# A minibinder against a bacterial Nudix hydrolase domain

An isoleucine in a loop of the target, a bacterial Nudix hydrolase domain-containing protein, lies where two parts of an 83-residue minibinder converge: its N-terminal loop and its third helix. All structures and binding changes described here are computed, and none has been confirmed by measurement.

Target sequence: MKEASLSIVEDVENGRYLMIRNHRGINKGCLNFPGGKKEPGEDMRACVIRETFEETGITVKNPVEVGYIEFPTMDFYVHVFKSTEFSGKLTPRAEEVDVFWQDKNAVPYDRMRAADKDFLPLILSGRYVKRRYFYTSDFQVERIEDIDD

Starting binder: SYDPVDYPEGELPDVVKEKIKEVYELLKELGGLYPEPYEKYLKDYIRFVEAYKNGEKTAEEVIFALQALAYYVRKTIEEIKRQ

The two are predicted to dock like this:
Amino acid sequence: MKEASLSIVEDVENGRYLMIRNHRGINKGCLNFPGGKKEPGEDMRACVIRETFEETGITVKNPVEVGYIEFPTMDFYVHVFKSTEFSGKLTPRAEEVDVFWQDKNAVPYDRMRAADKDFLPLILSGRYVKRRYFYTSDFQVERIEDIDD
Amino acid sequence: SYDPVDYPEGELPDVVKEKIKEVYELLKELGGLYPEPYEKYLKDYIRFVEAYKNGEKTAEEVIFALQALAYYVRKTIEEIKRQ
């Protein structure tokens, strides 16, 4: 089982989100928020802080979990965090990503993966989302399930 | 960025080989149980293996595809055995 973080960083004063464009891997050319897989012994809050800094140079404070997403076909689990407190300068990990500030009213969902297009608008509207997405072999969503506690 | 593909250090072609073998064994098991789902999944399996060999898909894309296929074949086998 693999766990990962997804880091929504909002610059509230300027109405924008910290976003990345992937240069490598399965998501090459796709846009998303910063994030990555947890390391052994790391909790998910530590993971989201570390991954945000490594990819973007931004140190987030007080990240709050705003969603939990399962990908059963991939044995893969994502904890979504949101932060409005942060410091640092954009210092992209240039071989892996481009980093940019995105106007929060113009998030480019059409440049994202199928599941992300579904759960991100809900999370960004203020809903806590707990869902399971079943990807096909062609990277499309076959089925969506709400997860009950 | 979060990436659902499992990338063992430095060995993507070996991971592809392992996924090819895993799906092959699952398809053999399914084919002994139920011919119609077997034919559908076999067609998808061949498509992804050939796409890798022809360079039409990257190792990452094929690993993703075969992992998803393994999941669905395994669930079909479990469903048949539960009856």

That isoleucine is Ile26. The binder's N-terminal loop also reaches a hydrophobic patch formed by the target's Leu6, Phe71, Phe76 and Val78. Its third helix lies across target residues 72–74 and 134–139, and its second helix approaches the target's Ser137 and Asp138. Every substitution is made in the binder, and each candidate is built on and compared with the current lead, the best design so far.

## Y72D

Tyr72, in the third helix, packs against the target's Thr73 and Tyr135 and hydrogen-bonds to the Tyr135 backbone. Y72D is expected to weaken binding. Aspartate gives up these contacts and brings a negative charge near the target's Glu142, so lost packing and repulsion probably both contribute.

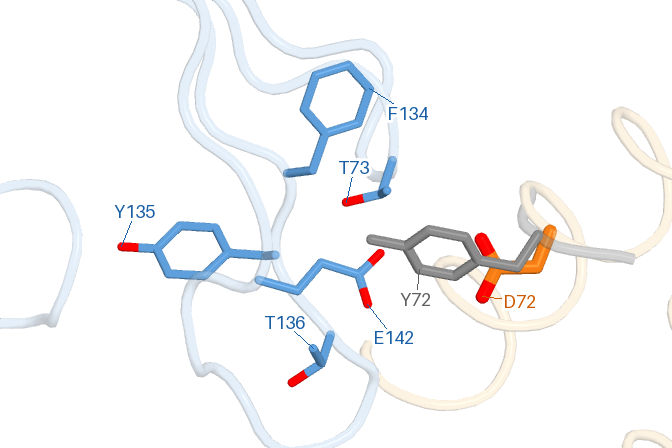
Y72D beside Thr73, Tyr135 and Glu142, with the old side chain gray, the new one orange and target residues blue. Dashes in these pictures mark polar contacts in a single prediction; the text follows the consensus of the predictions, so the two can differ.

## A65H and Y71M

In the same helix, Ala65 touches the target's Ser137, and Tyr71 rests against its Pro72, Thr73 and Phe134. With A65H and Y71M in place, the binder is predicted to fall far behind the current lead. No reliable bound arrangement emerges. Crowding at 65 and loss of the ring at 71 are both plausible causes.

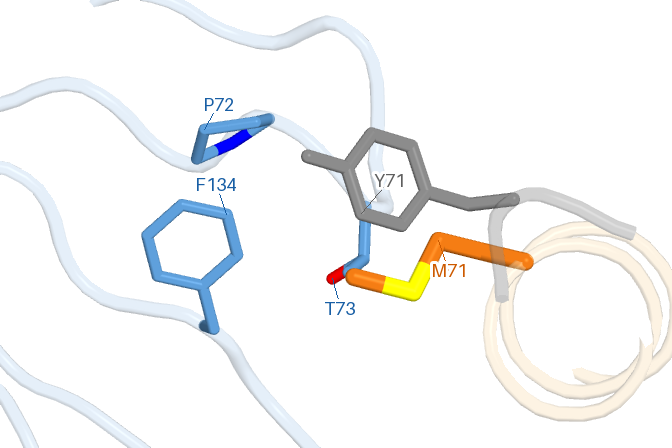
Y71M with the target's Pro72, Thr73 and Phe134.

## D44E

Asp44, in the second helix, has no persistent contact with the target. If D44E is introduced, binding is predicted to improve, and this candidate becomes the current lead. The contacts do not explain the gain: the longer side chain brings its carboxylate near the like-charged target Asp138, and a few contacts elsewhere fade.

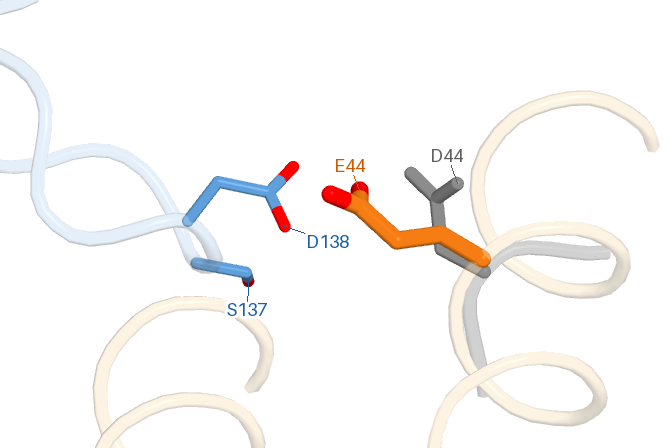
D44E with the target's Ser137 and Asp138.

## F64R and A68G

Phe64, in the third helix, sits among the target's Ile26, Met74, Tyr135 and Phe139, while Ala68 only grazes the surface one turn along. Carrying F64R and A68G, the binder is expected to bind far worse than the current lead. Its placement on the target becomes uncertain. Arginine puts a charge in hydrophobic surroundings and glycine tends to loosen helices, so either could be responsible.

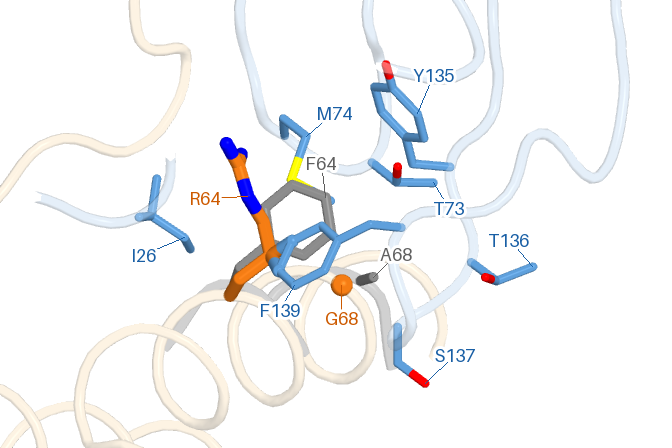
F64R and A68G with the target's Ile26, Met74, Tyr135, Ser137 and Phe139.

## A68V

Ala68 lightly brushes the target's Thr73, Met74 and residues 135–137. A68V is expected to weaken binding. Valine packs against Thr73, Thr136 and Ser137, but the binder's Arg47 loses its salt bridge to target Asp138, and its Tyr71 and Tyr72 each lose a contact. The branched side chain may wedge its neighbors out of position.

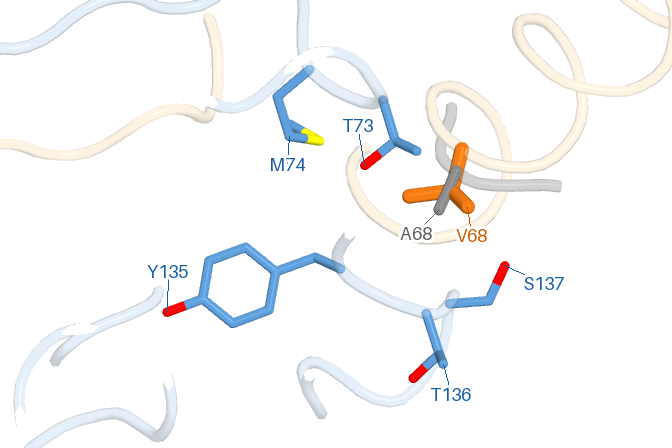
A68V with the target's Thr73, Thr136 and Ser137.

## F48M

Phe48, in the second helix, leans on the target's Ser137. With F48M in place, the modelled binder appears to match the current lead, and the substitution is not kept. Methionine only skims Ser137 and Asp138, while the binder's Glu44 gains a hydrogen bond to Ser137 and some other contacts lapse. A phenyl ring seems to offer little against this polar loop.

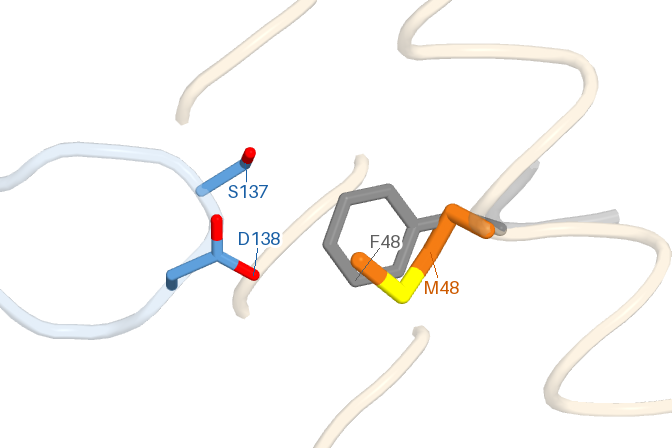
F48M with the target's Ser137 and Asp138.

## Y2F and F48Y

Tyr2, in the N-terminal loop, covers the hydrophobic patch around target Leu6 and hydrogen-bonds to target Asp116; Phe48 touches target Ser137. If Y2F and F48Y are introduced, binding is predicted to weaken sharply. Phe2 keeps the patch but loses Asp116, while Tyr48 gains hydrogen bonds to Asp138 and the Ser137 backbone. These modest changes do not explain so large a drop, and neither substitution can be singled out.

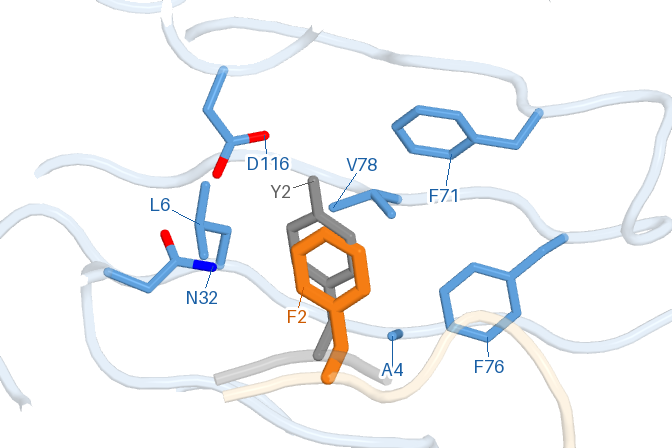
Y2F with the target's Leu6, Phe71, Phe76, Val78 and Asp116.

## V5M

Val5, also in the N-terminal loop, packs against the target's Ile26 and hydrogen-bonds through its backbone to target Lys37. Carrying V5M, the binder is expected to bind worse than the current lead. Methionine finds no lasting contact, and the binder's Asp3 and Tyr7 each lose a hydrogen bond. Compact, branched valine may help hold this loop in shape.

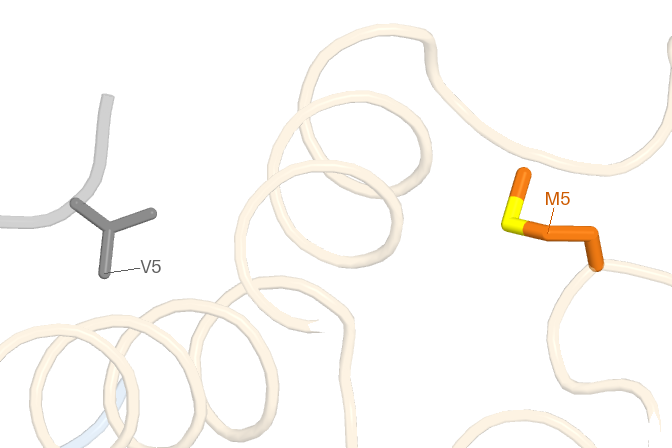
V5M, with the old binder overlaid on the new pose and no target residue near enough to draw.

## L69K

Leu69, in the third helix, makes only glancing contact with the target's Ser137. L69K is expected to weaken binding. Lysine's contact is just as slight, so the interface offers no clear explanation. Leucine may instead support the binder's own packing.

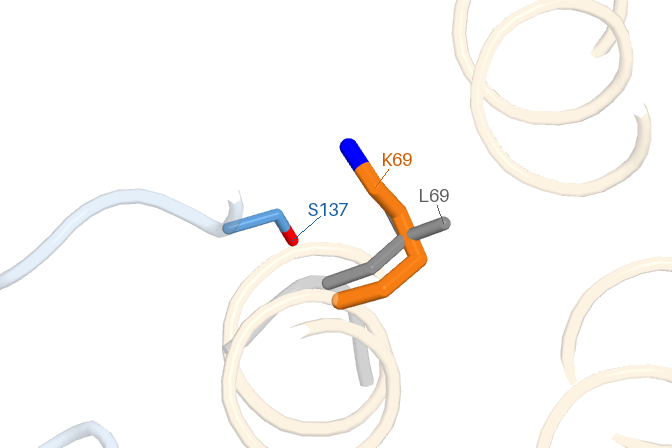
L69K with the target's Ser137.

## S1F

Ser1 nestles against the target's Ile20 and Asn32, and its backbone hydrogen-bonds to target Gly35 and Glu55. With S1F in place, the binder is predicted to underperform the current lead by a wide margin. The backbone bonds survive, but the ring contacts Ile20 and Asn22, and the binder's Tyr2 and Asp3 each lose a contact. The space probably suits a smaller side chain.

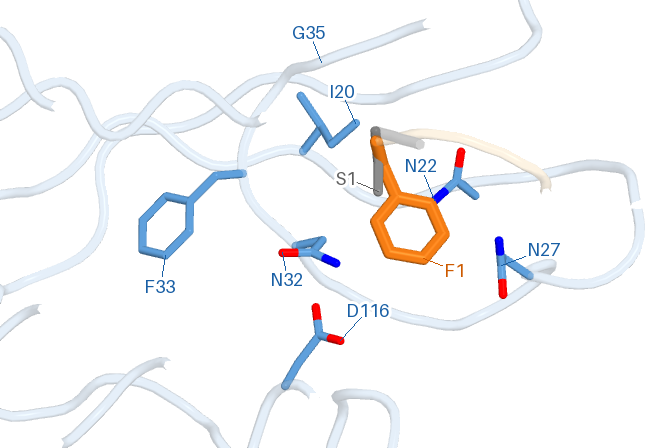
S1F with the target's Ile20, Asn22, Asn32 and Gly35.

## F64Y

Phe64 is surrounded by the target's Ile26, Met74, Tyr135 and Phe139. If F64Y is introduced, binding is predicted to weaken. The added hydroxyl hydrogen-bonds to target Thr73 and the Thr136 backbone, but the ring leaves Tyr135, and the binder's Tyr2 loses target Leu6 and Asp116. Satisfying the hydroxyl seems to shift the fit at a cost the new bonds do not repay.

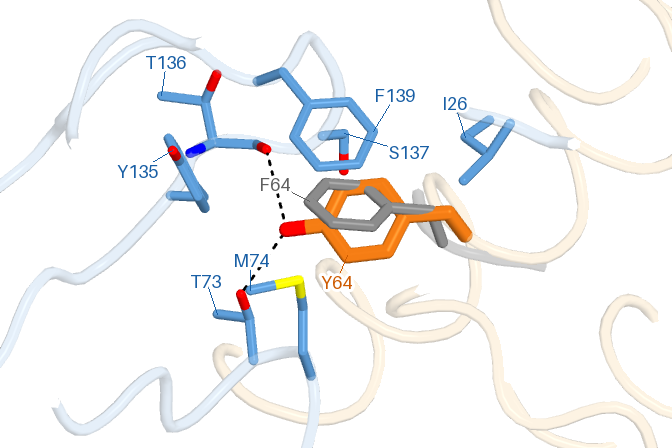
F64Y with the target's Ile26, Thr73, Met74, Tyr135, Thr136 and Phe139.

## F48H

Phe48 lies against the target's Ser137 without hydrogen-bonding to it. Carrying F48H, the binder is expected to bind better than the current lead, and it takes over that role. Histidine keeps the packing and adds a hydrogen bond to Ser137, as does the binder's Glu44, although some contacts with target Ile26 fade. A compact polar ring probably suits this serine; hydrogen bonding alone is no guarantee, as the candidate with Tyr48 suggests.

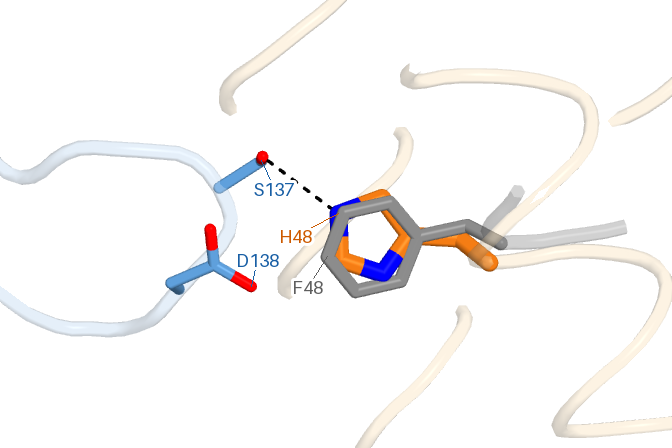
F48H with the target's Ser137 and Asp138.

## E44W

Glu44 now hydrogen-bonds to the target's Ser137. E44W is expected to weaken binding. Tryptophan lies against target Asp138 instead, and the serine bond is lost. A bulky aromatic group is probably a poor exchange for a carboxylate on this polar surface.

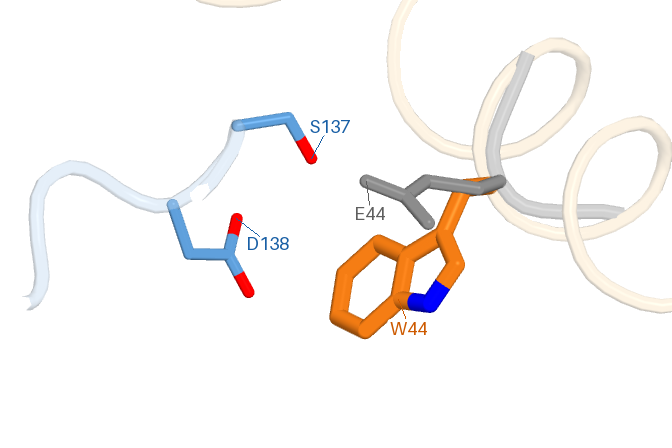
E44W with the target's Ser137 and Asp138.

## E44T and A65H

Glu44 and Ala65 both meet the target's Ser137, by a hydrogen bond and by packing respectively. With E44T and A65H in place, the modelled binder trails the current lead by a long way. The shorter Thr44 hardly reaches the serine, while His65 bonds to its backbone and presses against Ser137 and Asp138. Both candidates with His65 fare badly, which hints at crowding, but neither tests it alone.

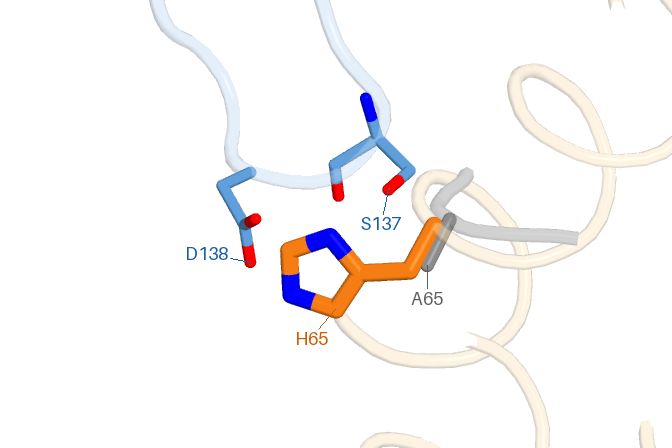
A65H with the target's Ser137 and Asp138.

## Y7F

Tyr7, in the N-terminal loop, only brushes the target's Lys37 in the current lead. If Y7F is introduced, predicted binding stays about the same, and the lead is unchanged. Phenylalanine makes the same faint contact while nearby loop residues trade a few partners, so the hydroxyl appears dispensable.

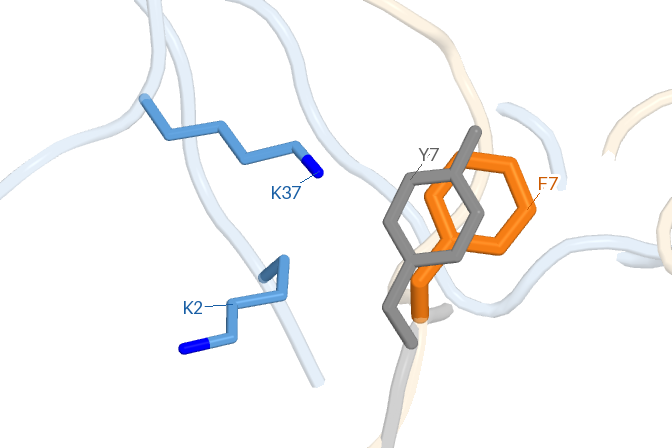
Y7F with the target's Lys2 and Lys37.

## Y72L

Tyr72 still rests on the target's Thr73 and Tyr135 and bonds to the Tyr135 backbone. Carrying Y72L, the binder is expected to bind worse than the current lead. Leucine scarcely reaches Thr73, and the binder's Tyr71 loses target Phe134. Since both a charged and a hydrophobic replacement fall short, tyrosine's reach, ring and hydroxyl probably matter here.

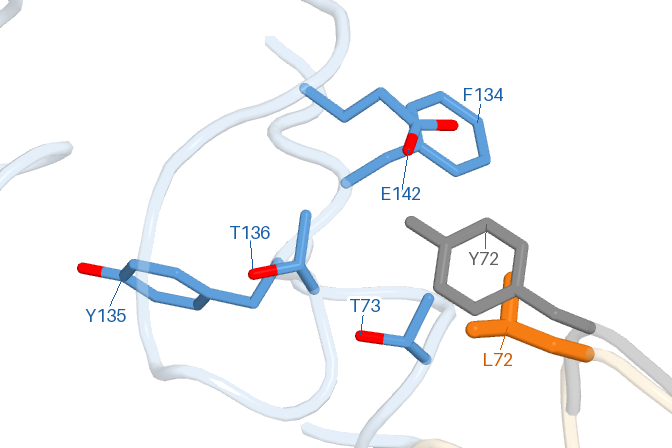
Y72L with the target's Thr73, Phe134 and Tyr135.

## E44L

Glu44 accepts a hydrogen bond from the target's Ser137. E44L is expected to weaken binding greatly. Leucine touches the serine but cannot bond to it through its side chain. The variants at 44 suggest a preference for a long polar group, though one lost bond hardly explains the size of this drop.

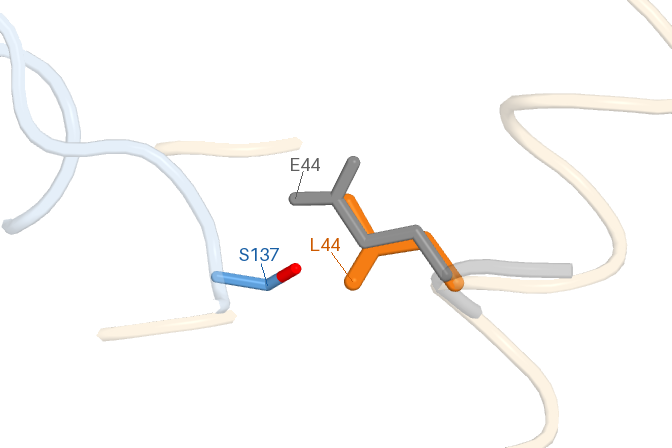
E44L with the target's Ser137, the old binder overlaid on the new pose.

## Y2L

Tyr2 packs against the target's Leu6, Phe71, Phe76 and Val78, bonding to target Asp116 through its hydroxyl and to Asn27 through its backbone. With Y2L in place, the modelled binder appears to equal the current lead, and tyrosine is retained. Leucine keeps Leu6, Phe76 and the backbone bond and adds target Gly35. The Asp116 bond thus seems optional, making its loss a doubtful explanation for the result with Y2F and F48Y.

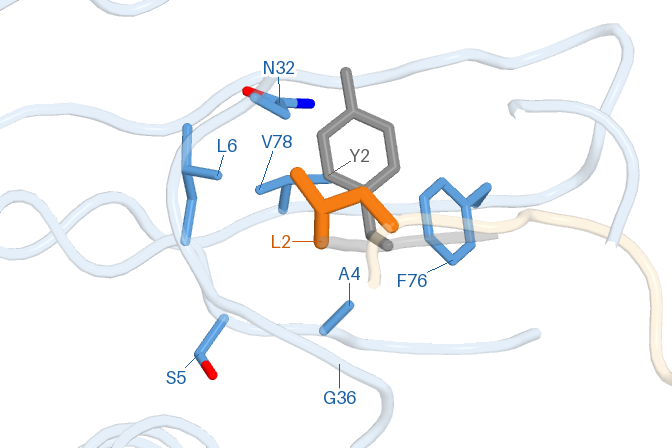
Y2L with the target's Leu6, Phe76 and Val78.

## K53E and Q67I

Lys53, in the second helix, has no regular target contact. Gln67, in the third, packs against the target's Met74 and hydrogen-bonds to its backbone. If K53E and Q67I are introduced, binding is predicted to improve, and both are kept. Ile67 gives up the hydrogen bond but keeps the packing, and Glu53 stays clear of the target. A hydrophobic partner may suit methionine better, though the charge reversal could also contribute, so the credit cannot be divided.

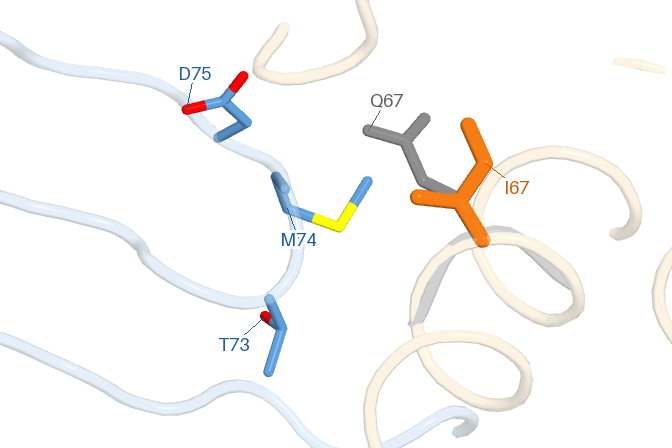
Q67I with the target's Thr73, Met74 and Asp75.

## The final design

The best design overall carries D44E, F48H, K53E and Q67I. It is predicted to bind far better than the starting binder, and its interface is modelled with confidence.

Final binder: SYDPVDYPEGELPDVVKEKIKEVYELLKELGGLYPEPYEKYLKEYIRHVEAYENGEKTAEEVIFALIALAYYVRKTIEEIKRQ

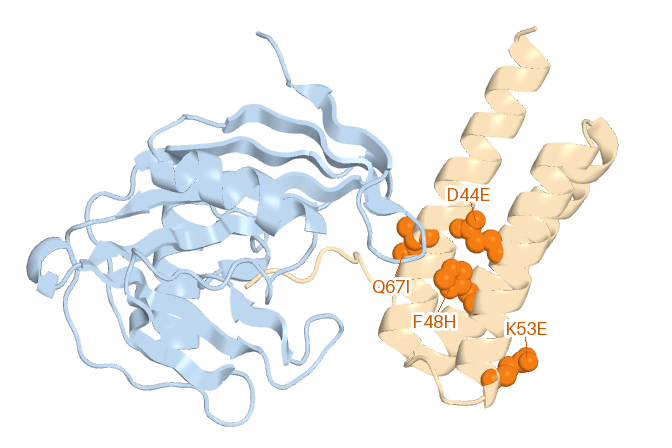
The final complex, with the target pale blue, the binder pale orange and side chains that differ from the start as orange spheres.

## What the target wants

In the binder's N-terminal loop, the predictions favor a small residue at position 1, whose backbone bonds to target Gly35 and Glu55; tyrosine or leucine at 2, against the patch around target Leu6; and valine at 5, beside target Ile26.

In the third helix, they favor phenylalanine at 64, among the target's Ile26, Met74, Tyr135 and Phe139, along with tyrosine at 72, alanine at 68 and leucine at 69. Ala65, Ile67 and Tyr71 are also preferred, though only on evidence from paired substitutions.

In the second helix, they favor polar partners for the target's loop: Glu44 and His48 for Ser137, with Arg47 retaining its salt bridge to Asp138.

The predictions argue against bulk at binder positions 1 and 68, hydrophobic groups at 44, added polarity at 64, and shorter or acidic side chains at 72. Extra contacts that displace existing ones are not expected to pay.